Fitting a minibinder to a bacterial ArsR-type helix-turn-helix protein

This site on a bacterial HTH ArsR-type domain-containing protein poses a problem of mixed chemistry. Leucines, valines and methionines lie among acidic and basic side chains, so a binder has to cover greasy surface while accommodating the charges beside it.

The target: MTDKPLSADELVEALKALANPVRMQIVEWLRDQEGEFAEYEPIADRTEVGVCISHLKAKSGLAQSTVSSYMSTLERAGLVHSTRVGKWTHFKLDEERMKAVADAVSGR

The starting design, 89 residues long: MSDDDDDDAEKFLRRFLERVKKAKSLEEALEIAAGLVALYFAFQKEASKAKKSKDWLSKEEAKRVKRNAKAFAKILEEIVEELEKRLKK

Structure prediction before any mutation:
Amino acid sequence: MTDKPLSADELVEALKALANPVRMQIVEWLRDQEGEFAEYEPIADRTEVGVCISHLKAKSGLAQSTVSSYMSTLERAGLVHSTRVGKWTHFKLDEERMKAVADAVSGR
Amino acid sequence: MSDDDDDDAEKFLRRFLERVKKAKSLEEALEIAAGLVALYFAFQKEASKAKKSKDWLSKEEAKRVKRNAKAFAKILEEIVEELEKRLKK
Repeated sequence: MTDKPLSADELVEALKALANPVRMQIVEWLRDQEGEFAEYEPIADRTEVGVCISHLKAKSGLAQSTVSSYMSTLERAGLVHSTRVGKWTHFKLDEERMKAVADAVSGR
Repeated sequence: MSDDDDDDAEKFLRRFLERVKKAKSLEEALEIAAGLVALYFAFQKEASKAKKSKDWLSKEEAKRVKRNAKAFAKILEEIVEELEKRLKK
């Protein structure tokens, strides 16, 4: 665990990744995976690897290339981590990075 | 003007962009931008709690919440563009 604040570059990348209403929505869904994805049968343990990209596509209604692009943007900013399970990529929220963004806001 | 809640919300949010443009340091600009994000997450949390109650959120209020989220993201994107310019200097 790190208590260090994000660098200016890291904070700007996080803000840029969040500057899209659908990417923000995806992040909010991932903050409550159990509630938001209850209707989808998990392919792997979501507490370990997060949500399958196929479920993100289904829930968002986005084209596959758009989902992939958005998740790549979030991953480059460090807000999510990807894990491949079989042929399916899963994405899990980086809770420490999200806390660091929130802490940079309030100084809290 | 006051009849258009989306217009009022955009004007309020645009003040953050103006403050970023007037900020005298990158650190000040980042604090303003991060404050906007915190405000948005607080707003989203309140809307999510209201939706889970299921008794009261009208279709019109749901549309307003979505439009405010779009306005928020648009202004944040403009702020990020300003921050990126400062990072290149």

The binder meets the target with its second and third helices. All structures and binding effects here come from computer models, with nothing measured. Each step mutates the current lead, which at first is the starting design, and mutation positions always refer to the binder.

Step 1. Do L to F at position 76 and E to V at position 77 affect binding? Result: they seem to, and predicted binding weakens. In the lead, L76 on the third helix rests against target L15, L18 and A19, while E77 only grazes A19. The variant has no reliable pose. A rigid ring may fit that patch poorly, but either mutation could be responsible.

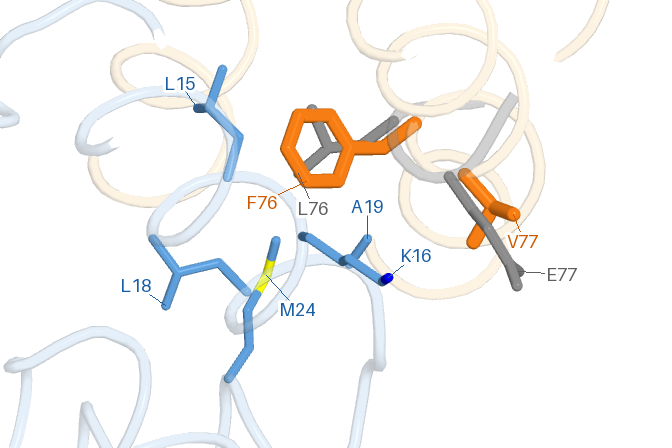
Mutations at 76 and 77 laid onto the earlier pose near target L15, L18 and A19, with old side chains gray, new ones orange and target residues blue. Dashes in these pictures mark polar contacts in a single prediction; the description keeps to bonds found in a majority of the models.

Step 2. Is it neutral to change E to D at position 77, V to M at position 80 and L to K at position 83? Result: no, it is predicted to be detrimental. The lead's V80 lies against target L15 and K16, and its L83 against V12. The variant cannot be placed with confidence, though putting a charge beside a greasy valine is a plausible cost.

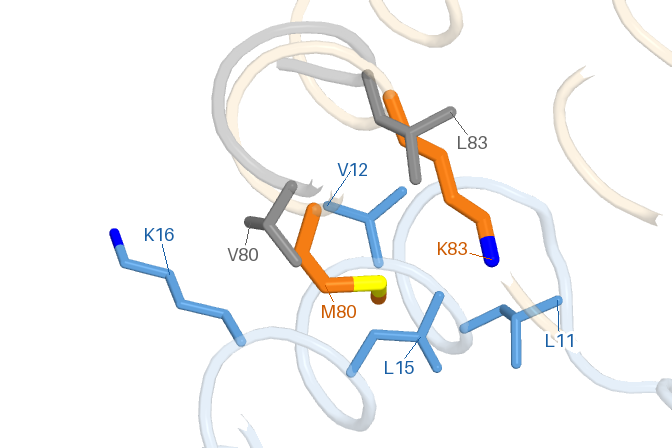
Mutations at 80 and 83 laid onto the earlier pose beside target V12, L15 and K16.

Step 3. Do L to F at position 26, E to K at position 77 and E to D at position 84 make a weaker binder? Result: yes, weaker in the prediction. Binder L26 and E77 are marginal contacts, but E84 forms a salt bridge with target K16, despite lying near the like-charged E13. The shorter aspartate might struggle to reach K16, although the new pose is too uncertain to tell.

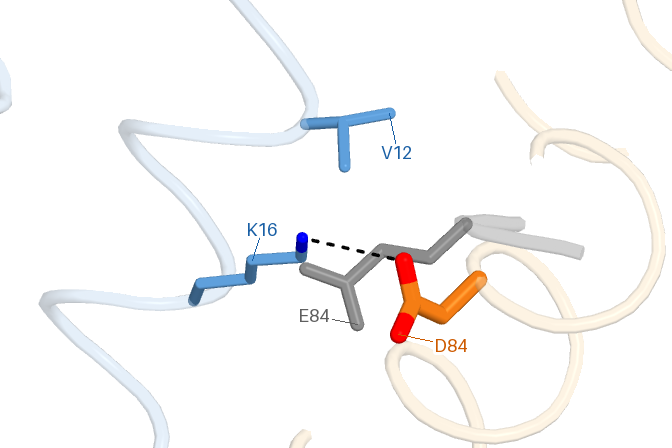
E to D at position 84, with target V12 and K16.

Step 4. Following A to V at position 33 and F to Y at position 41, how does the binder compare with the current lead? Result: it is predicted to bind worse. On the second helix, A33 just brushes target L15, while F41 nestles against L18, E28 and M98. No dependable pose emerges. Tyrosine may bring its hydroxyl into a largely nonpolar spot, or valine may crowd its neighbors.

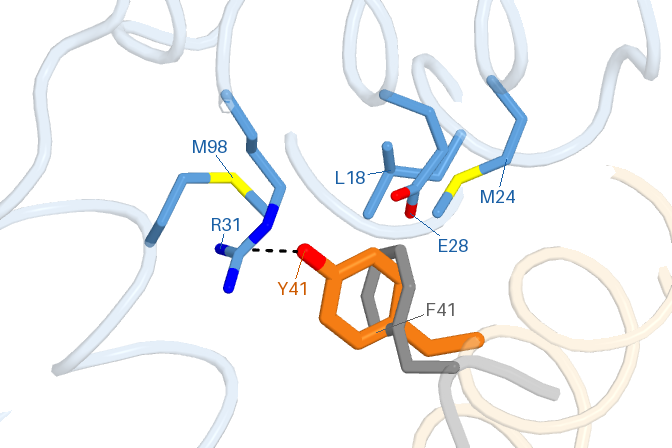
F to Y at position 41, among target L18, M24, E28 and M98.

Step 5. Is binding affected by L to V at position 26, A to L at position 38 and E to S at position 84? Result: apparently so, as modelled binding weakens. The lead's L26 skims target A8, and its A38 sits against V105. Serine cannot keep E84's salt bridge with target K16, a possible cost, but the variant's placement is unresolved. The starting design remains the lead.

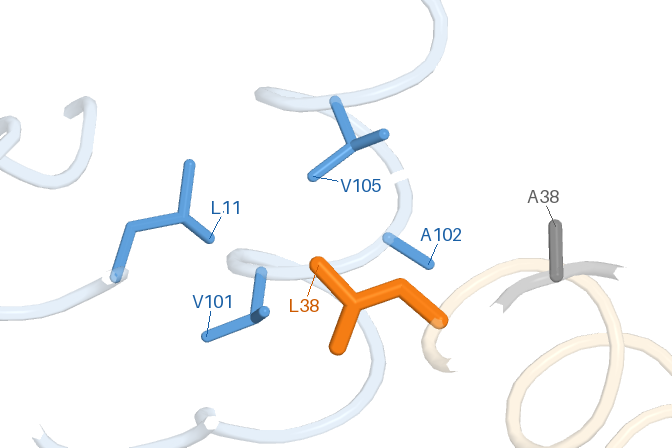
A to L at position 38, facing target V101, A102 and V105.

Step 6. Are E to Q at position 31 and A to L at position 38 neutral together? Result: no, they are predicted to be highly beneficial, and both are kept. Binder E31 has no steady contact, whereas the uncharged Q31 settles against G107 in the target's tail. L38 reaches target A102 as well as V105, plausibly covering nonpolar surface that alanine leaves open. Binder E84 also loses its close approach to target E13. The same leucine appears in step 5, so a losing combination need not condemn each of its members.

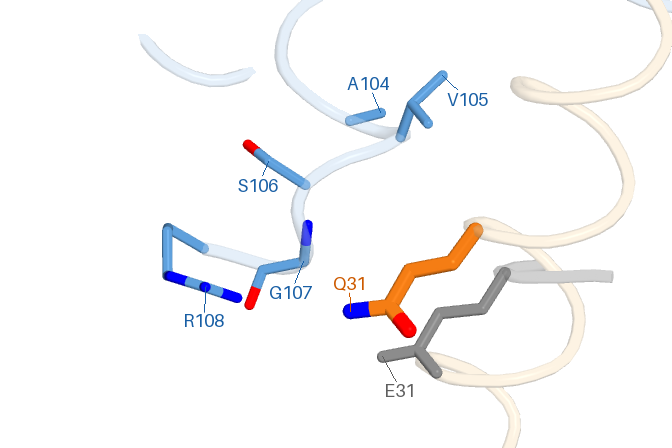
E to Q at position 31, beside target A104 through R108.

Step 7. Does the binder weaken with K to R at position 45 and S to N at position 48? Result: it is in fact predicted to be stronger, and both mutations carry forward. Binder S48 only brushes target E36, while N48 lightly touches Q25, E28 and W29 too. R45 comes near the like-charged target R31, where K45 has no steady partner, and binder E84 is again close to target E13. The broader polar contact may help, but the contacts do not clearly explain the gain.

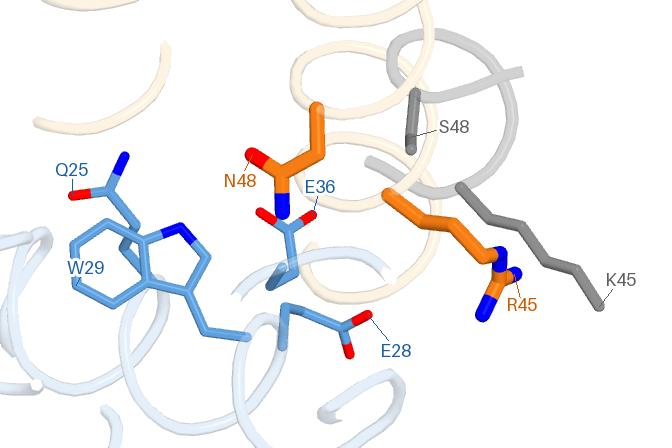
Mutations at 45 and 48, with target Q25, E28, W29 and E36.

Step 8. After K to R at position 70 and L to F at position 83, how does binding compare with the current lead? Result: it is computed to be far worse. The lead's K70 hardly meets target P21, whereas L83 presses on V12. The variant finds no convincing pose. Alongside step 2, this suggests that position 83 suits leucine better than a charge or a ring, though neither step isolates it.

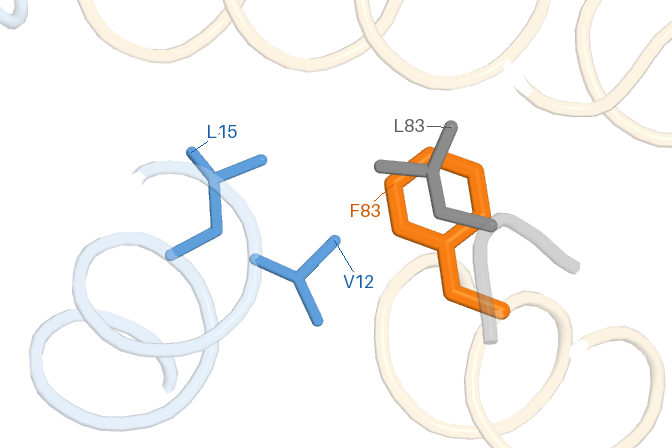
L to F at position 83, next to target V12 and L15.

Step 9. Does binding respond to A to G at position 34, G to D at position 35 and N to E at position 48? Result: it seems to, with a large predicted loss. Binder A34 fits against target A104 and V105, but glycine, lacking the methyl group, only grazes V105. Position 35 stays a faint contact, E48 puts an acid near target E36, and L38 loses target A102. Looser packing and charge repulsion probably both contribute.

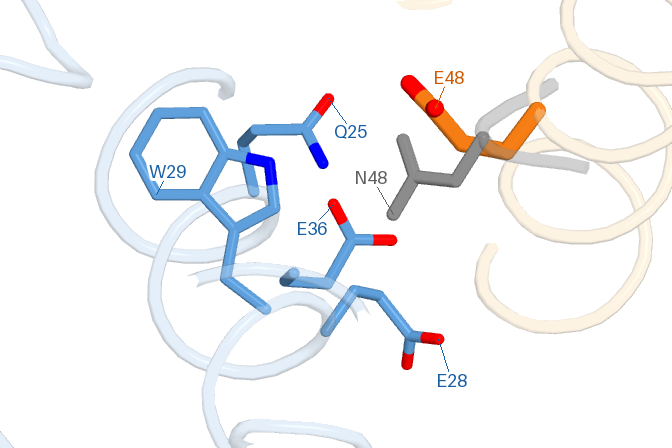
N to E at position 48, near target Q25, E28, W29 and E36.

Step 10. Are L to R at position 38, F to Y at position 41 and A to D at position 69 neutral for binding? Result: no, they are predicted to be very detrimental. All three add polarity facing nonpolar target residues: A102 and V105 at position 38, L18, M24 and M98 at 41, and, more loosely, P21 at 69. Burying those groups is probably costly, but there is no trustworthy pose to confirm it.

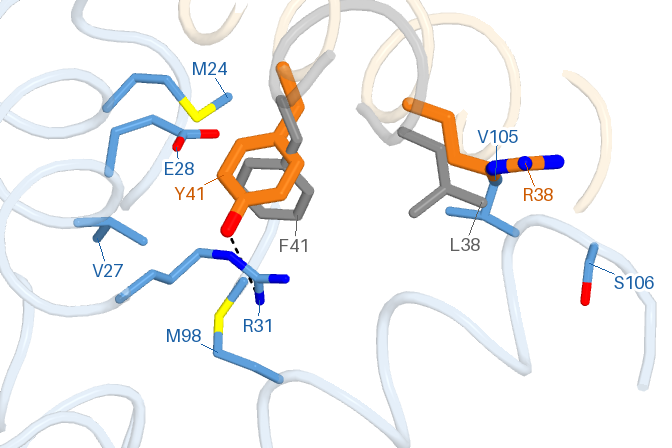
Mutations at 38 and 41, with target M24, E28, M98 and V105.

Step 11. Do A to L at position 69 and L to I at position 76 weaken the binder? Result: yes, the predicted binding is far weaker. The lead's A69 barely reaches target P21, and its L76 lies on L18 and A19. The variant's pose is uncertain. Isoleucine is as greasy as leucine but branches nearer the backbone, so shape may matter at 76, unless the added bulk at 69 is to blame.

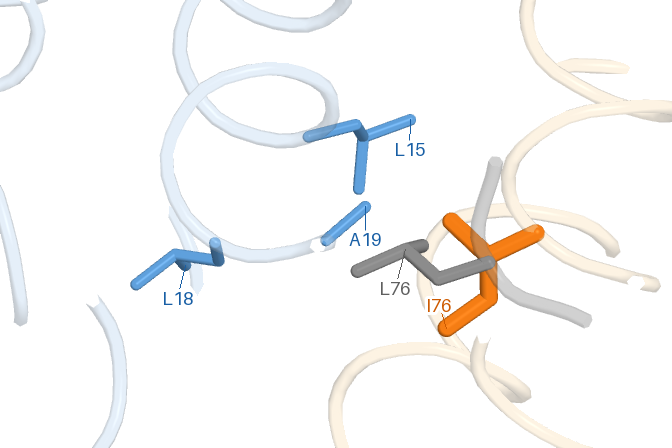
L to I at position 76, against target L15, L18 and A19.

Step 12. With V to F at position 37, A to L at position 69 and A to F at position 73, how does the binder compare? Result: it is predicted to bind far worse than the current lead. Both new rings add target A19, with F37 keeping L15 and F73 keeping N20 and P21, while L69 still only skims P21. The second helix gains contacts, including a hydrogen bond from Y40 to the backbone of target L18. However, binder A34, L38 and F41 lose target A104, A102 and M98, respectively. The added bulk seems to displace an existing fit.

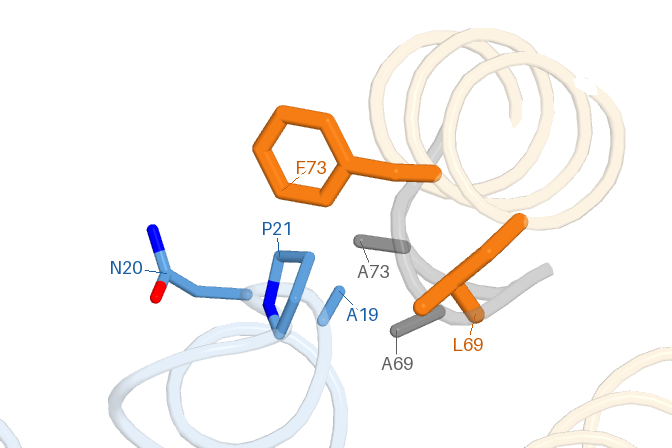
Mutations at 69 and 73, beside target A19, N20 and P21.

Step 13. Do Q to E at position 31 and L to S at position 38 affect binding? Result: they appear to, and predicted binding drops sharply. Binder Q31 rests on target V105 and G107, but E31 merely brushes A104 and V105. The small, polar S38 hardly touches the A102 and V105 that leucine covers. This mirrors step 6 and supports the pair without dividing the credit.

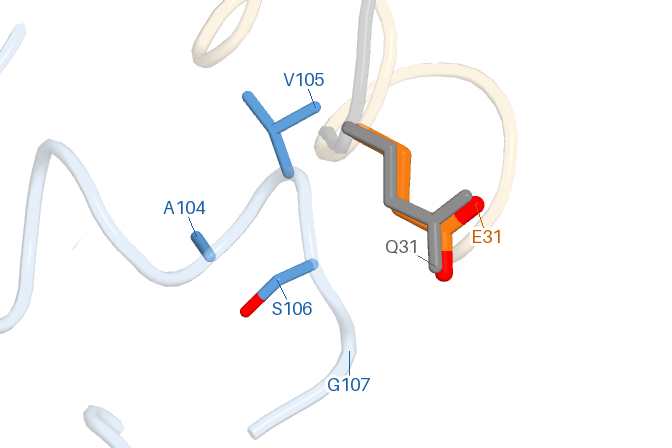
Q to E at position 31, near target A104 through G107.

Step 14. Is the pairing of Y to F at position 40 and Q to A at position 44 neutral? Result: no, it is modelled as strongly detrimental. Either ring at 40 contacts target M24, while A44 keeps target E28 but gives up the Q25 that glutamine reaches. Losing that reach or the tyrosine hydroxyl may matter, though such modest contact changes leave the size of the drop unexplained.

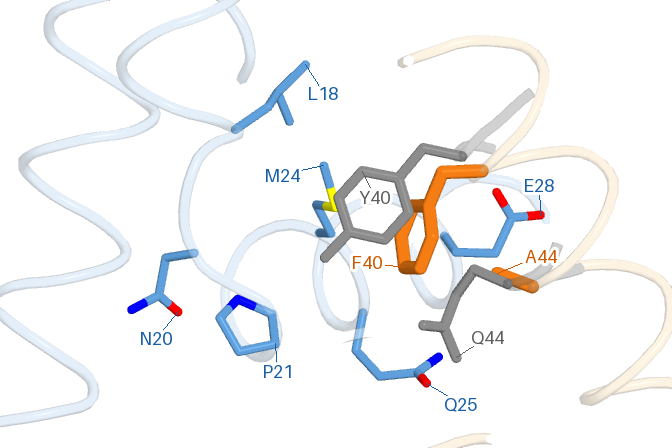
Mutations at 40 and 44, with target M24, Q25 and E28.

Step 15. Do E to D at position 27, G to E at position 35 and K to R at position 52 make a weaker binder? Result: no, a stronger one by prediction, and all three join the lead. Binder D27 lightly touches target R108, where E27 has no steady contact, and E35 rests on target V105, which glycine only grazes. R52 retains lysine's salt bridges with target D32 and E36 and also lies against target G35 and E36. Arginine's broad, flat tip plausibly suits this acidic patch, but the gain belongs to the trio.

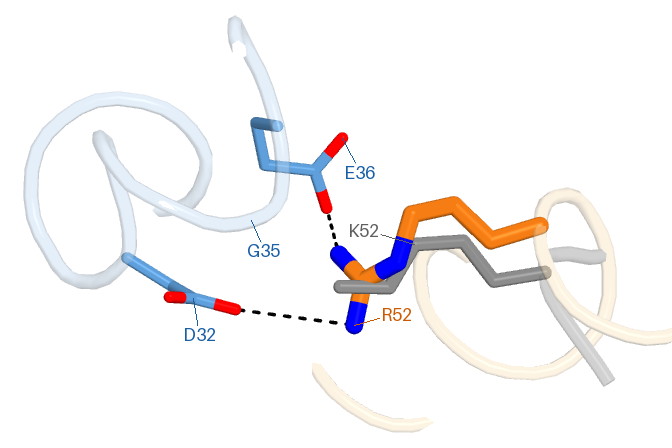
K to R at position 52, with target D32, G35 and E36.

Step 16. Following D to E at position 27, F to L at position 41 and A to I at position 71, how does the binder compare with the current lead? Result: its predicted binding is far worse. Binder E27 loses the light touch on target R108, and position 71 makes no steady contact either way. L41 keeps target M24 and meets E28 but loses L18 and M98, suggesting that leucine cannot span the space the ring fills. Nearby, binder F72 gains target M24 as Q44 loses it.

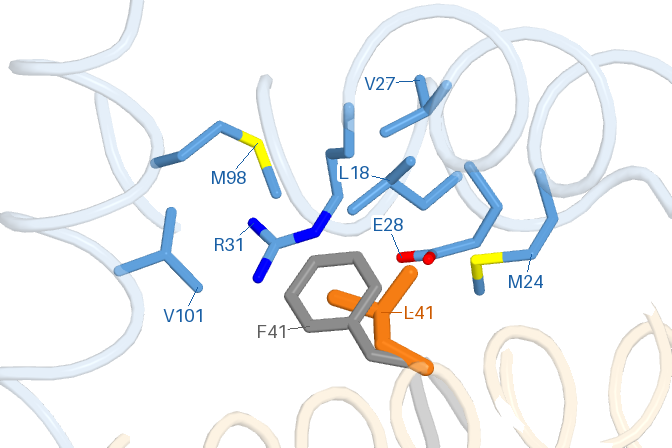
F to L at position 41, among target L18, M24, E28 and M98.

The best design is the one from step 15: MSDDDDDDAEKFLRRFLERVKKAKSLDEALQIAAELVLLYFAFQREANKAKRSKDWLSKEEAKRVKRNAKAFAKILEEIVEELEKRLKK

It has a confidently modelled interface and is predicted to bind far better than the start. It carries D27, Q31, E35, L38, R45, N48 and R52, all on the second helix.

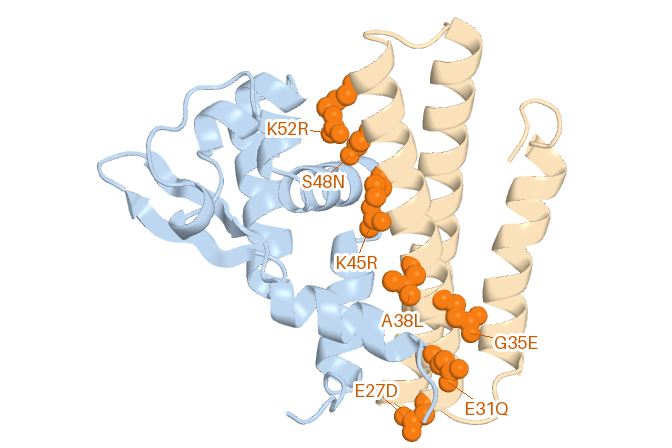
The final complex, with the target pale blue, the binder pale orange and side chains that differ from the start as orange spheres.

So what does this target want? The mutations come in groups, so single-position preferences are inferences. The predictions favor a close nonpolar fit along the second helix: L30 on target A8 and L11, V37 on L15 and L18, and a plain phenyl ring at 41 spanning L18, M24 and M98. Near the target's C-terminus, they favor small A34, larger L38 and E35 around V105, with uncharged Q31 on G107. On the third helix, they keep A73 small against target N20 and P21, with aliphatic L76, V80, L83 and L87 following the stretch from A19 back to D9.

At the polar edge, the predictions favor Y40 and Q44 by target M24, a neutral amide at 48, and complementary charges: R52 with target D32 and E36, E84 with K16, and R45 with E28, a salt bridge present in the final model. They disfavor combinations that put charged or polar groups at 38, 41 or 83, rings at 37, 73, 76 or 83, an acid at 48, or smaller side chains at 34, 41, 44 or 84.